Scientist: Which surface does this 66-residue minibinder cover? Its target is a bacterial cytotoxic translational repressor from a toxin-antitoxin stability system.

Target: MLQIVFNEISAAEMSALPKDLQLDLLAEFQFLPEDLDKLDEEKFGILERDGKRLFRYRAKDYRIYFDRREEGITVHRVLHKNTLRDFLFRTKLPLTEDDQLGQQKGFWKLIEEGEQTRRR

Starting binder: SMSPEERRLYAEIEYLVDEVAENLKIYRKAFKEGGEDADEIISGANSLINSAIELYKKVKKELKEL

A model of the two together, with the target as the first chain:
Amino acid sequence: MLQIVFNEISAAEMSALPKDLQLDLLAEFQFLPEDLDKLDEEKFGILERDGKRLFRYRAKDYRIYFDRREEGITVHRVLHKNTLRDFLFRTKLPLTEDDQLGQQKGFWKLIEEGEQTRRR
Amino acid sequence: SMSPEERRLYAEIEYLVDEVAENLKIYRKAFKEGGEDADEIISGANSLINSAIELYKKVKKELKEL
């Protein structure tokens, strides 16, 4: 059984969602296939930078950024698409949202904020 | 109209929704406030959330089979 783990920031962000959406999103992670290469590309994406790998789940106007580890799933952030707008280029080039965000140092700092909680 | 079994399963879902929401608040509060017991509280809330998720998946499967 995969366990879903939060940090202080992602727990607060998840808690702010409508209750019905909270459980549906959490259950969706538990249905993830072990082979992430077979994920539905509309719902799931992968972001990479400097050997770091991050997964994204798209639910309506929200994006959930998480890692998968041997013992479970760690949710780093649950962000509204409007929060991400400041990192995105206004371009007509065929770059996906994940590609644009993956190139942004500021986006990765947002993700890393969750990783530093609790240990302090 | 909804059968008695369907009503029971939807009631179970409603309970699980509330269980997860409550434990996410406990999880967040323990992170924010800290304290000597924070790690134990976080671990307990996490366990309850994951147990609720597993039961929810089972309930959804039962609903599909109706």

Colleague: Its two helices cover a mostly helical patch and a neighbouring strand, where hydrophobic and charged side chains mix. All structures and outcomes here are computed, not measured. Each candidate is compared with the template, the best design so far.

Scientist: Binder Tyr56 rests on target Leu23 and Ala27 and hydrogen-bonds to Asp24. Does leucine in its place outperform the template?

Colleague: No, it is predicted to underperform. No reliable pose emerges, but leucine cannot make that hydrogen bond, which may matter.

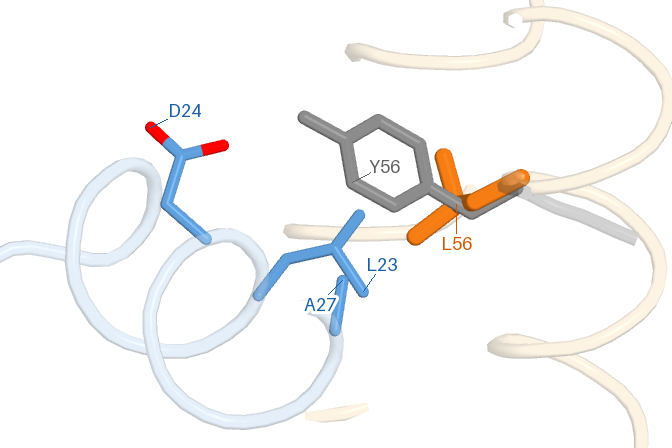
Leucine (orange) in place of Tyr56 (gray), overlaid on the template's pose beside target Leu23, Asp24 and Ala27 (blue). These views use one predicted model apiece and draw its polar contacts as dashes; the text counts only contacts that most of the models share.

Scientist: How would binding shift with isoleucine in place of Arg28, which touches target Ala12?

Colleague: It is predicted to strengthen greatly, and this becomes the template. Ile28 meets target Ala11, where a compact hydrophobic side chain plausibly suits the methyl group.

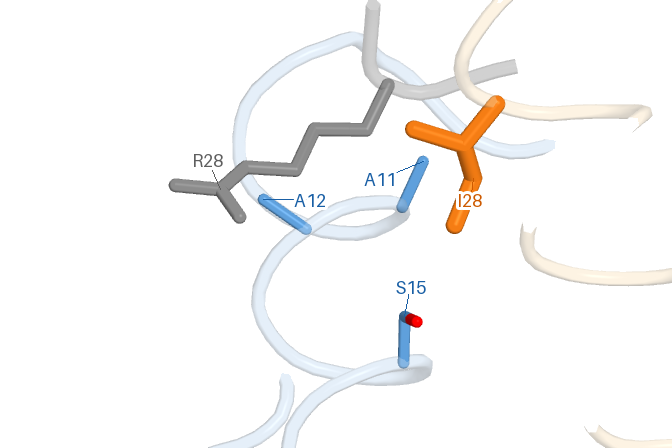
Isoleucine in place of Arg28, near target Ala11, Ala12 and Ser15.

Scientist: Binder Asn50 now grazes target Gln30. Does threonine in its place damage the interface?

Colleague: Yes, predicted binding suffers badly. Threonine brushes target Gln3, Ile4 and Gln30, contacts too faint to explain the loss.

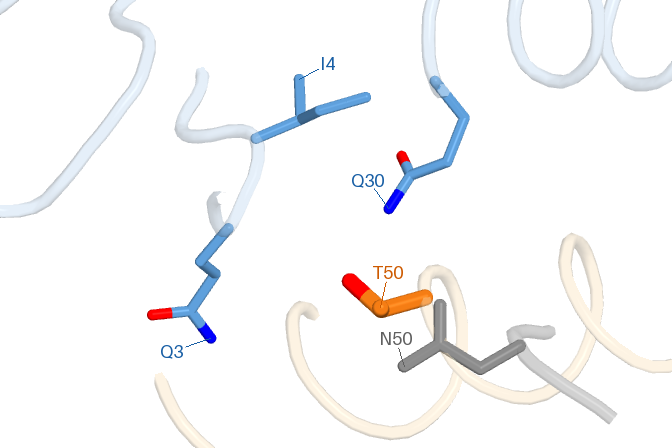
Threonine in place of Asn50, near target Gln3, Ile4 and Gln30.

Scientist: Does tryptophan in place of Asp39, which just reaches target Arg120, make a weaker binder?

Colleague: Yes, much weaker in prediction, with no dependable pose. Losing a negative charge near arginine could be responsible, as could the added bulk.

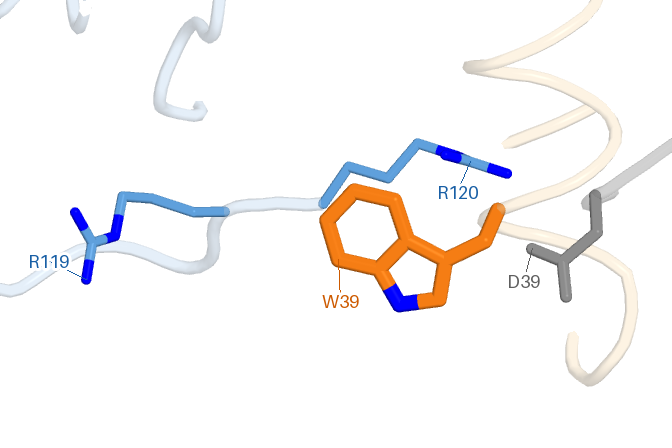
Tryptophan in place of Asp39, overlaid on the template's pose near target Arg119 and Arg120.

Scientist: Binder Tyr27 touches target Phe6, binder Phe31 meets target Asn7, Glu8, Arg118 and Arg119, and binder Lys32 skims Glu8. Which way does binding move with tryptophan, glutamate and histidine in their respective places?

Colleague: Sharply downward, as modelled, and the pose is uncertain. Glutamate might be repelled by target Glu8, but no swap can be singled out.

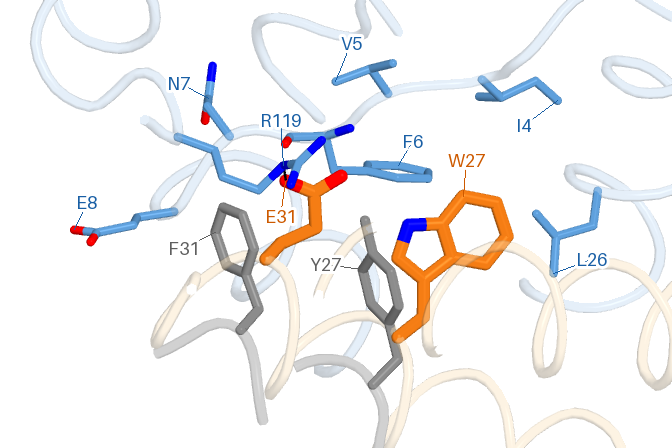
Glutamate in place of Phe31 and tryptophan in place of Tyr27, near target Phe6, Asn7, Glu8 and Arg119.

Scientist: Binder Leu24 lies against target Met14 and Ser15. Does isoleucine in its place beat the template?

Colleague: No, it is predicted to fall far short. It keeps Ser15 but trades Met14 for target Gln22, suggesting that branching near the backbone fits poorly here.

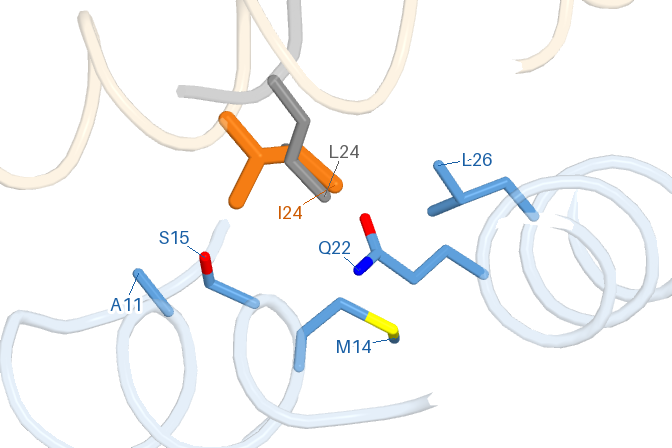
Isoleucine in place of Leu24, near target Met14, Ser15 and Gln22.

Scientist: How would binding shift with histidine in place of Ile53, which nestles against target Leu26, Ala27 and Gln30?

Colleague: It is expected to weaken greatly, with no trustworthy pose. A polar ring probably suits this largely hydrophobic patch poorly.

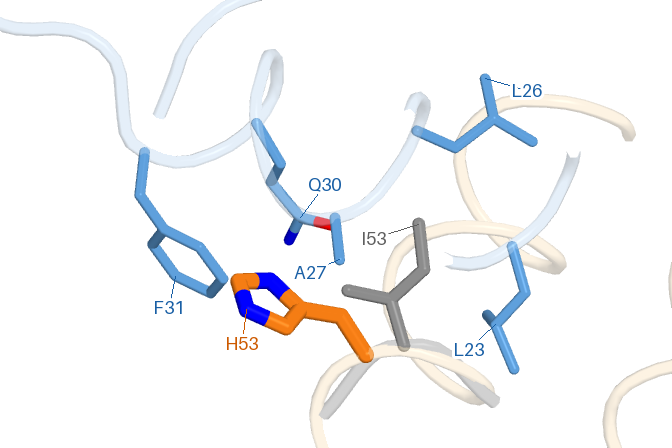
Histidine in place of Ile53, overlaid on the template's pose near target Leu26, Ala27 and Gln30.

Scientist: Binder Asp18 forms a salt bridge with target Lys19. Does asparagine in its place harm the interface?

Colleague: Yes, computed binding suffers heavily. The neutral amide still hydrogen-bonds to Lys19, so the charge seems to be what counts.

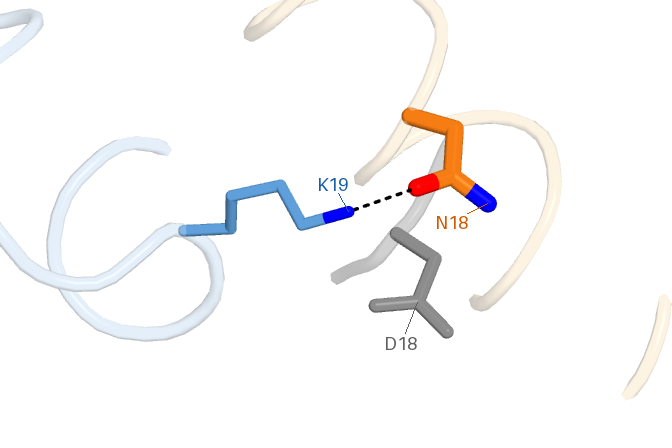
Asparagine in place of Asp18, beside target Lys19.

Scientist: Is the binder weaker with leucine in place of Val20, phenylalanine in place of Tyr27 and histidine in place of Asn50? On the target, the valine grazes Leu23 and Leu26, the tyrosine rests on Phe6, and the asparagine brushes Gln30.

Colleague: Yes, it is predicted to be far weaker. With three swaps and no settled pose, the cause is unclear.

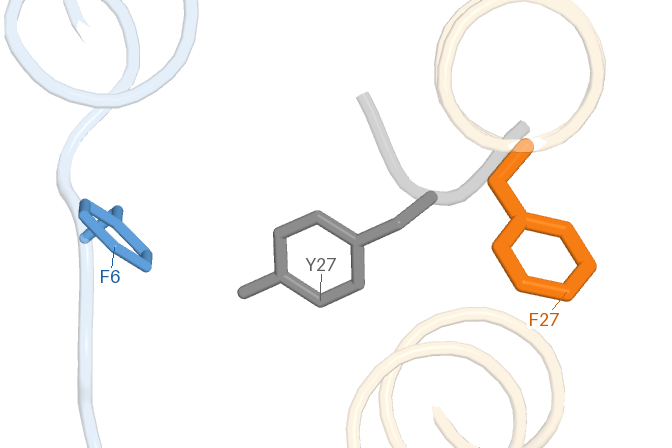
Phenylalanine in place of Tyr27, overlaid on the template's pose beside target Phe6.

Scientist: Which way does binding move with tyrosine in place of Lys32, which lightly touches target Glu8?

Colleague: Steeply downward in prediction, without a reliable pose. Lysine may offer a useful attraction to Glu8 despite the slight contact.

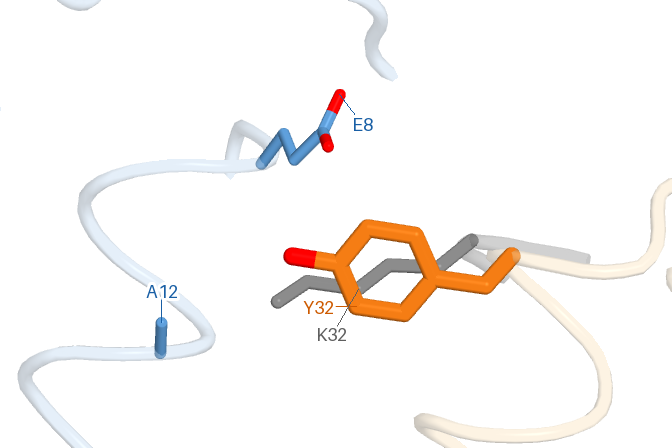
Tyrosine in place of Lys32, overlaid on the template's pose near target Glu8 and Ala12.

Scientist: Does lysine in place of Ile28, which sits on target Ala11, outperform the template?

Colleague: No, it is predicted to do far worse, and its placement is uncertain. Like arginine earlier, it may cover the alanine less well than isoleucine does in this setting.

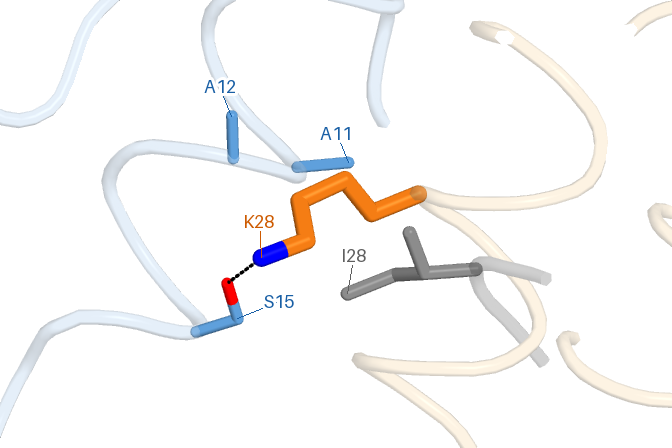
Lysine in place of Ile28, near target Ala11, Ala12 and Ser15.

Scientist: How would binding shift with phenylalanine in place of Leu24, arginine in place of Ile28 and leucine in place of Phe31? On the target, the old leucine touches Met14 and Ser15, the isoleucine Ala11, and the old phenylalanine Asn7, Glu8, Arg118 and Arg119.

Colleague: It is predicted to strengthen, and all three enter the template. Phe24 spans target Phe6, Ala11, Met14 and Ser15, while Arg28 meets target Ala11 and Ala12. Leu31 touches target Phe6, Asn7, Arg119 and Arg120, with a backbone hydrogen bond to Arg118. Binder Tyr27 gains a hydrogen bond to the backbone of target Arg120. Arginine fared worse than isoleucine before, so the broader packing may compensate for it, though no swap is isolated.

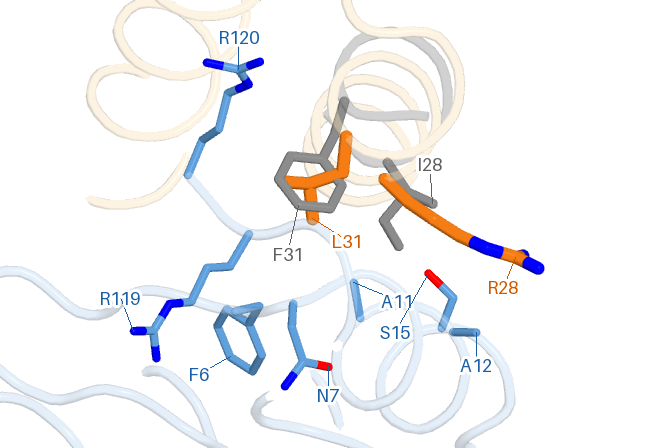
Leucine in place of Phe31 and arginine in place of Ile28, near target Phe6, Asn7, Ala11, Ala12, Arg119 and Arg120.

Scientist: Binder Tyr27 now rests on target Phe6 and hydrogen-bonds to the backbones of Phe6 and Arg120. Does tryptophan in its place damage the interface?

Colleague: No, predicted binding benefits, and this becomes the template. Trp27 loses both bonds but stays against Phe6, where its larger ring may pack better. Its earlier poor showing probably reflects the different residues around it.

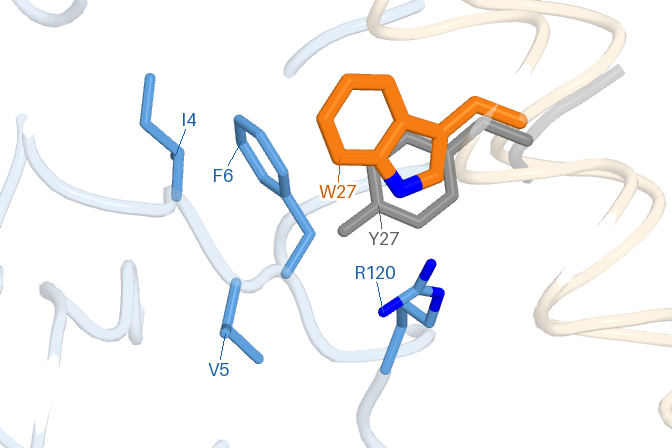
Tryptophan in place of Tyr27, near target Ile4, Val5, Phe6 and Arg120.

Scientist: Is the binder weaker with aspartate in place of Ala21, glutamate in place of Arg28 and aspartate in place of Asn50? On the target, the alanine touches Lys19, the arginine meets Ala11 and Ala12, and the asparagine grazes Gln30.

Colleague: Yes, much weaker as modelled, with no dependable pose. Burying new carboxylates may be costly, but their effects cannot be separated.

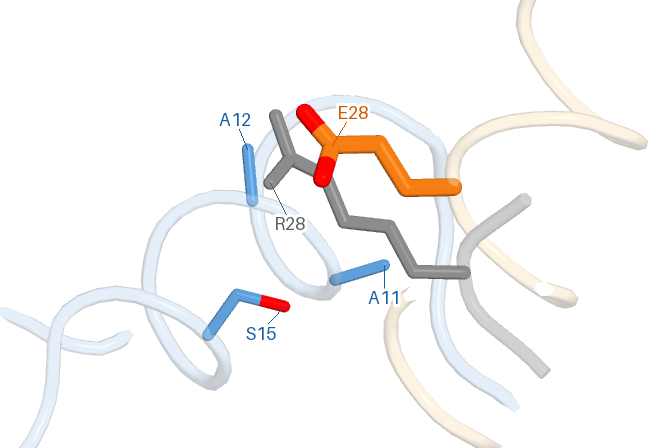
Glutamate in place of Arg28, near target Ala11, Ala12 and Ser15.

Scientist: Which way does binding move with glutamate in place of Val17, which lies against target Lys19, Asp20 and Leu23?

Colleague: Far downward, by prediction. Glutamate keeps those neighbours, perhaps putting its charge uncomfortably near Asp20 and Leu23. Packing also shifts elsewhere: binder Phe24, for example, trades target Ser15 for Leu26, and binder Leu31 loses target Phe6.

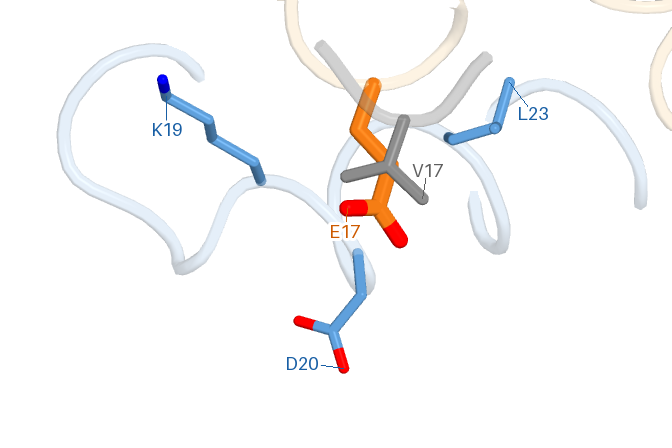
Glutamate in place of Val17, near target Lys19, Asp20 and Leu23.

Scientist: Binder Phe24 covers target Phe6, Ala11, Met14 and Ser15, binder Asp39 forms a salt bridge with target Arg120, and binder Ile49 skims target Leu26. Does a candidate with isoleucine, glutamate and valine in their respective places outperform the template?

Colleague: No, it is predicted to underperform badly. Ile24 exchanges target Phe6 and Ala11 for Gln22 and Leu26, Glu39 finds no steady partner, and Val49 still skims Leu26. Binder Leu31 also releases target Arg118 through Arg120. These losses may outweigh contacts gained elsewhere, though no single swap can be blamed.

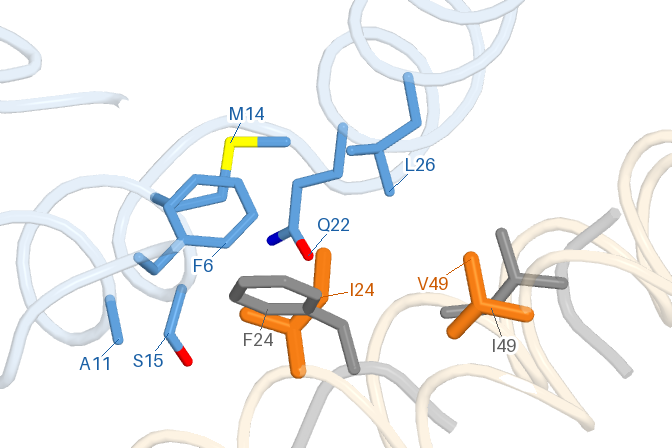
Isoleucine in place of Phe24 and valine in place of Ile49, near target Phe6, Ala11, Met14, Ser15, Gln22 and Leu26.

Scientist: Which candidate is best overall?

Colleague: The one with phenylalanine in place of Leu24, tryptophan in place of Tyr27 and leucine in place of Phe31, which is predicted to bind far better than the start.

Its sequence: SMSPEERRLYAEIEYLVDEVAENFKIWRKALKEGGEDADEIISGANSLINSAIELYKKVKKELKEL

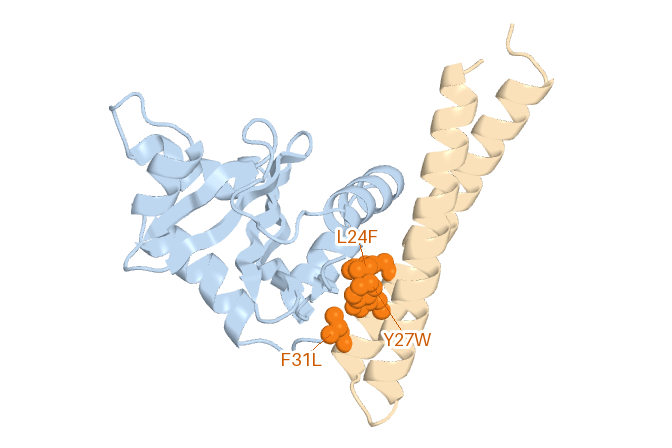
The final complex, with the target pale blue, the binder pale orange and the side chains that differ from the start as orange spheres.

Scientist: So what does this target want from a binder?

Colleague: The predictions favor a hydrophobic centre, with aromatic Phe24 and Trp27 joining Leu31 around target Phe6. They favor compact nonpolar side chains at binder positions 17 and 53, against target Leu23 and Leu26 respectively. Around these, binder Asp18 and Asp39 pair with target Lys19 and Arg120, and binder Tyr56 hydrogen-bonds to target Asp24. Binder Lys32 and Asn50 seem worth keeping despite little contact. Position 28 prefers isoleucine in the starting context, although the best combination carries arginine.

They argue against isoleucine at binder position 24, polar groups at 17 or 53, and removing the charge of either Asp18 or Asp39.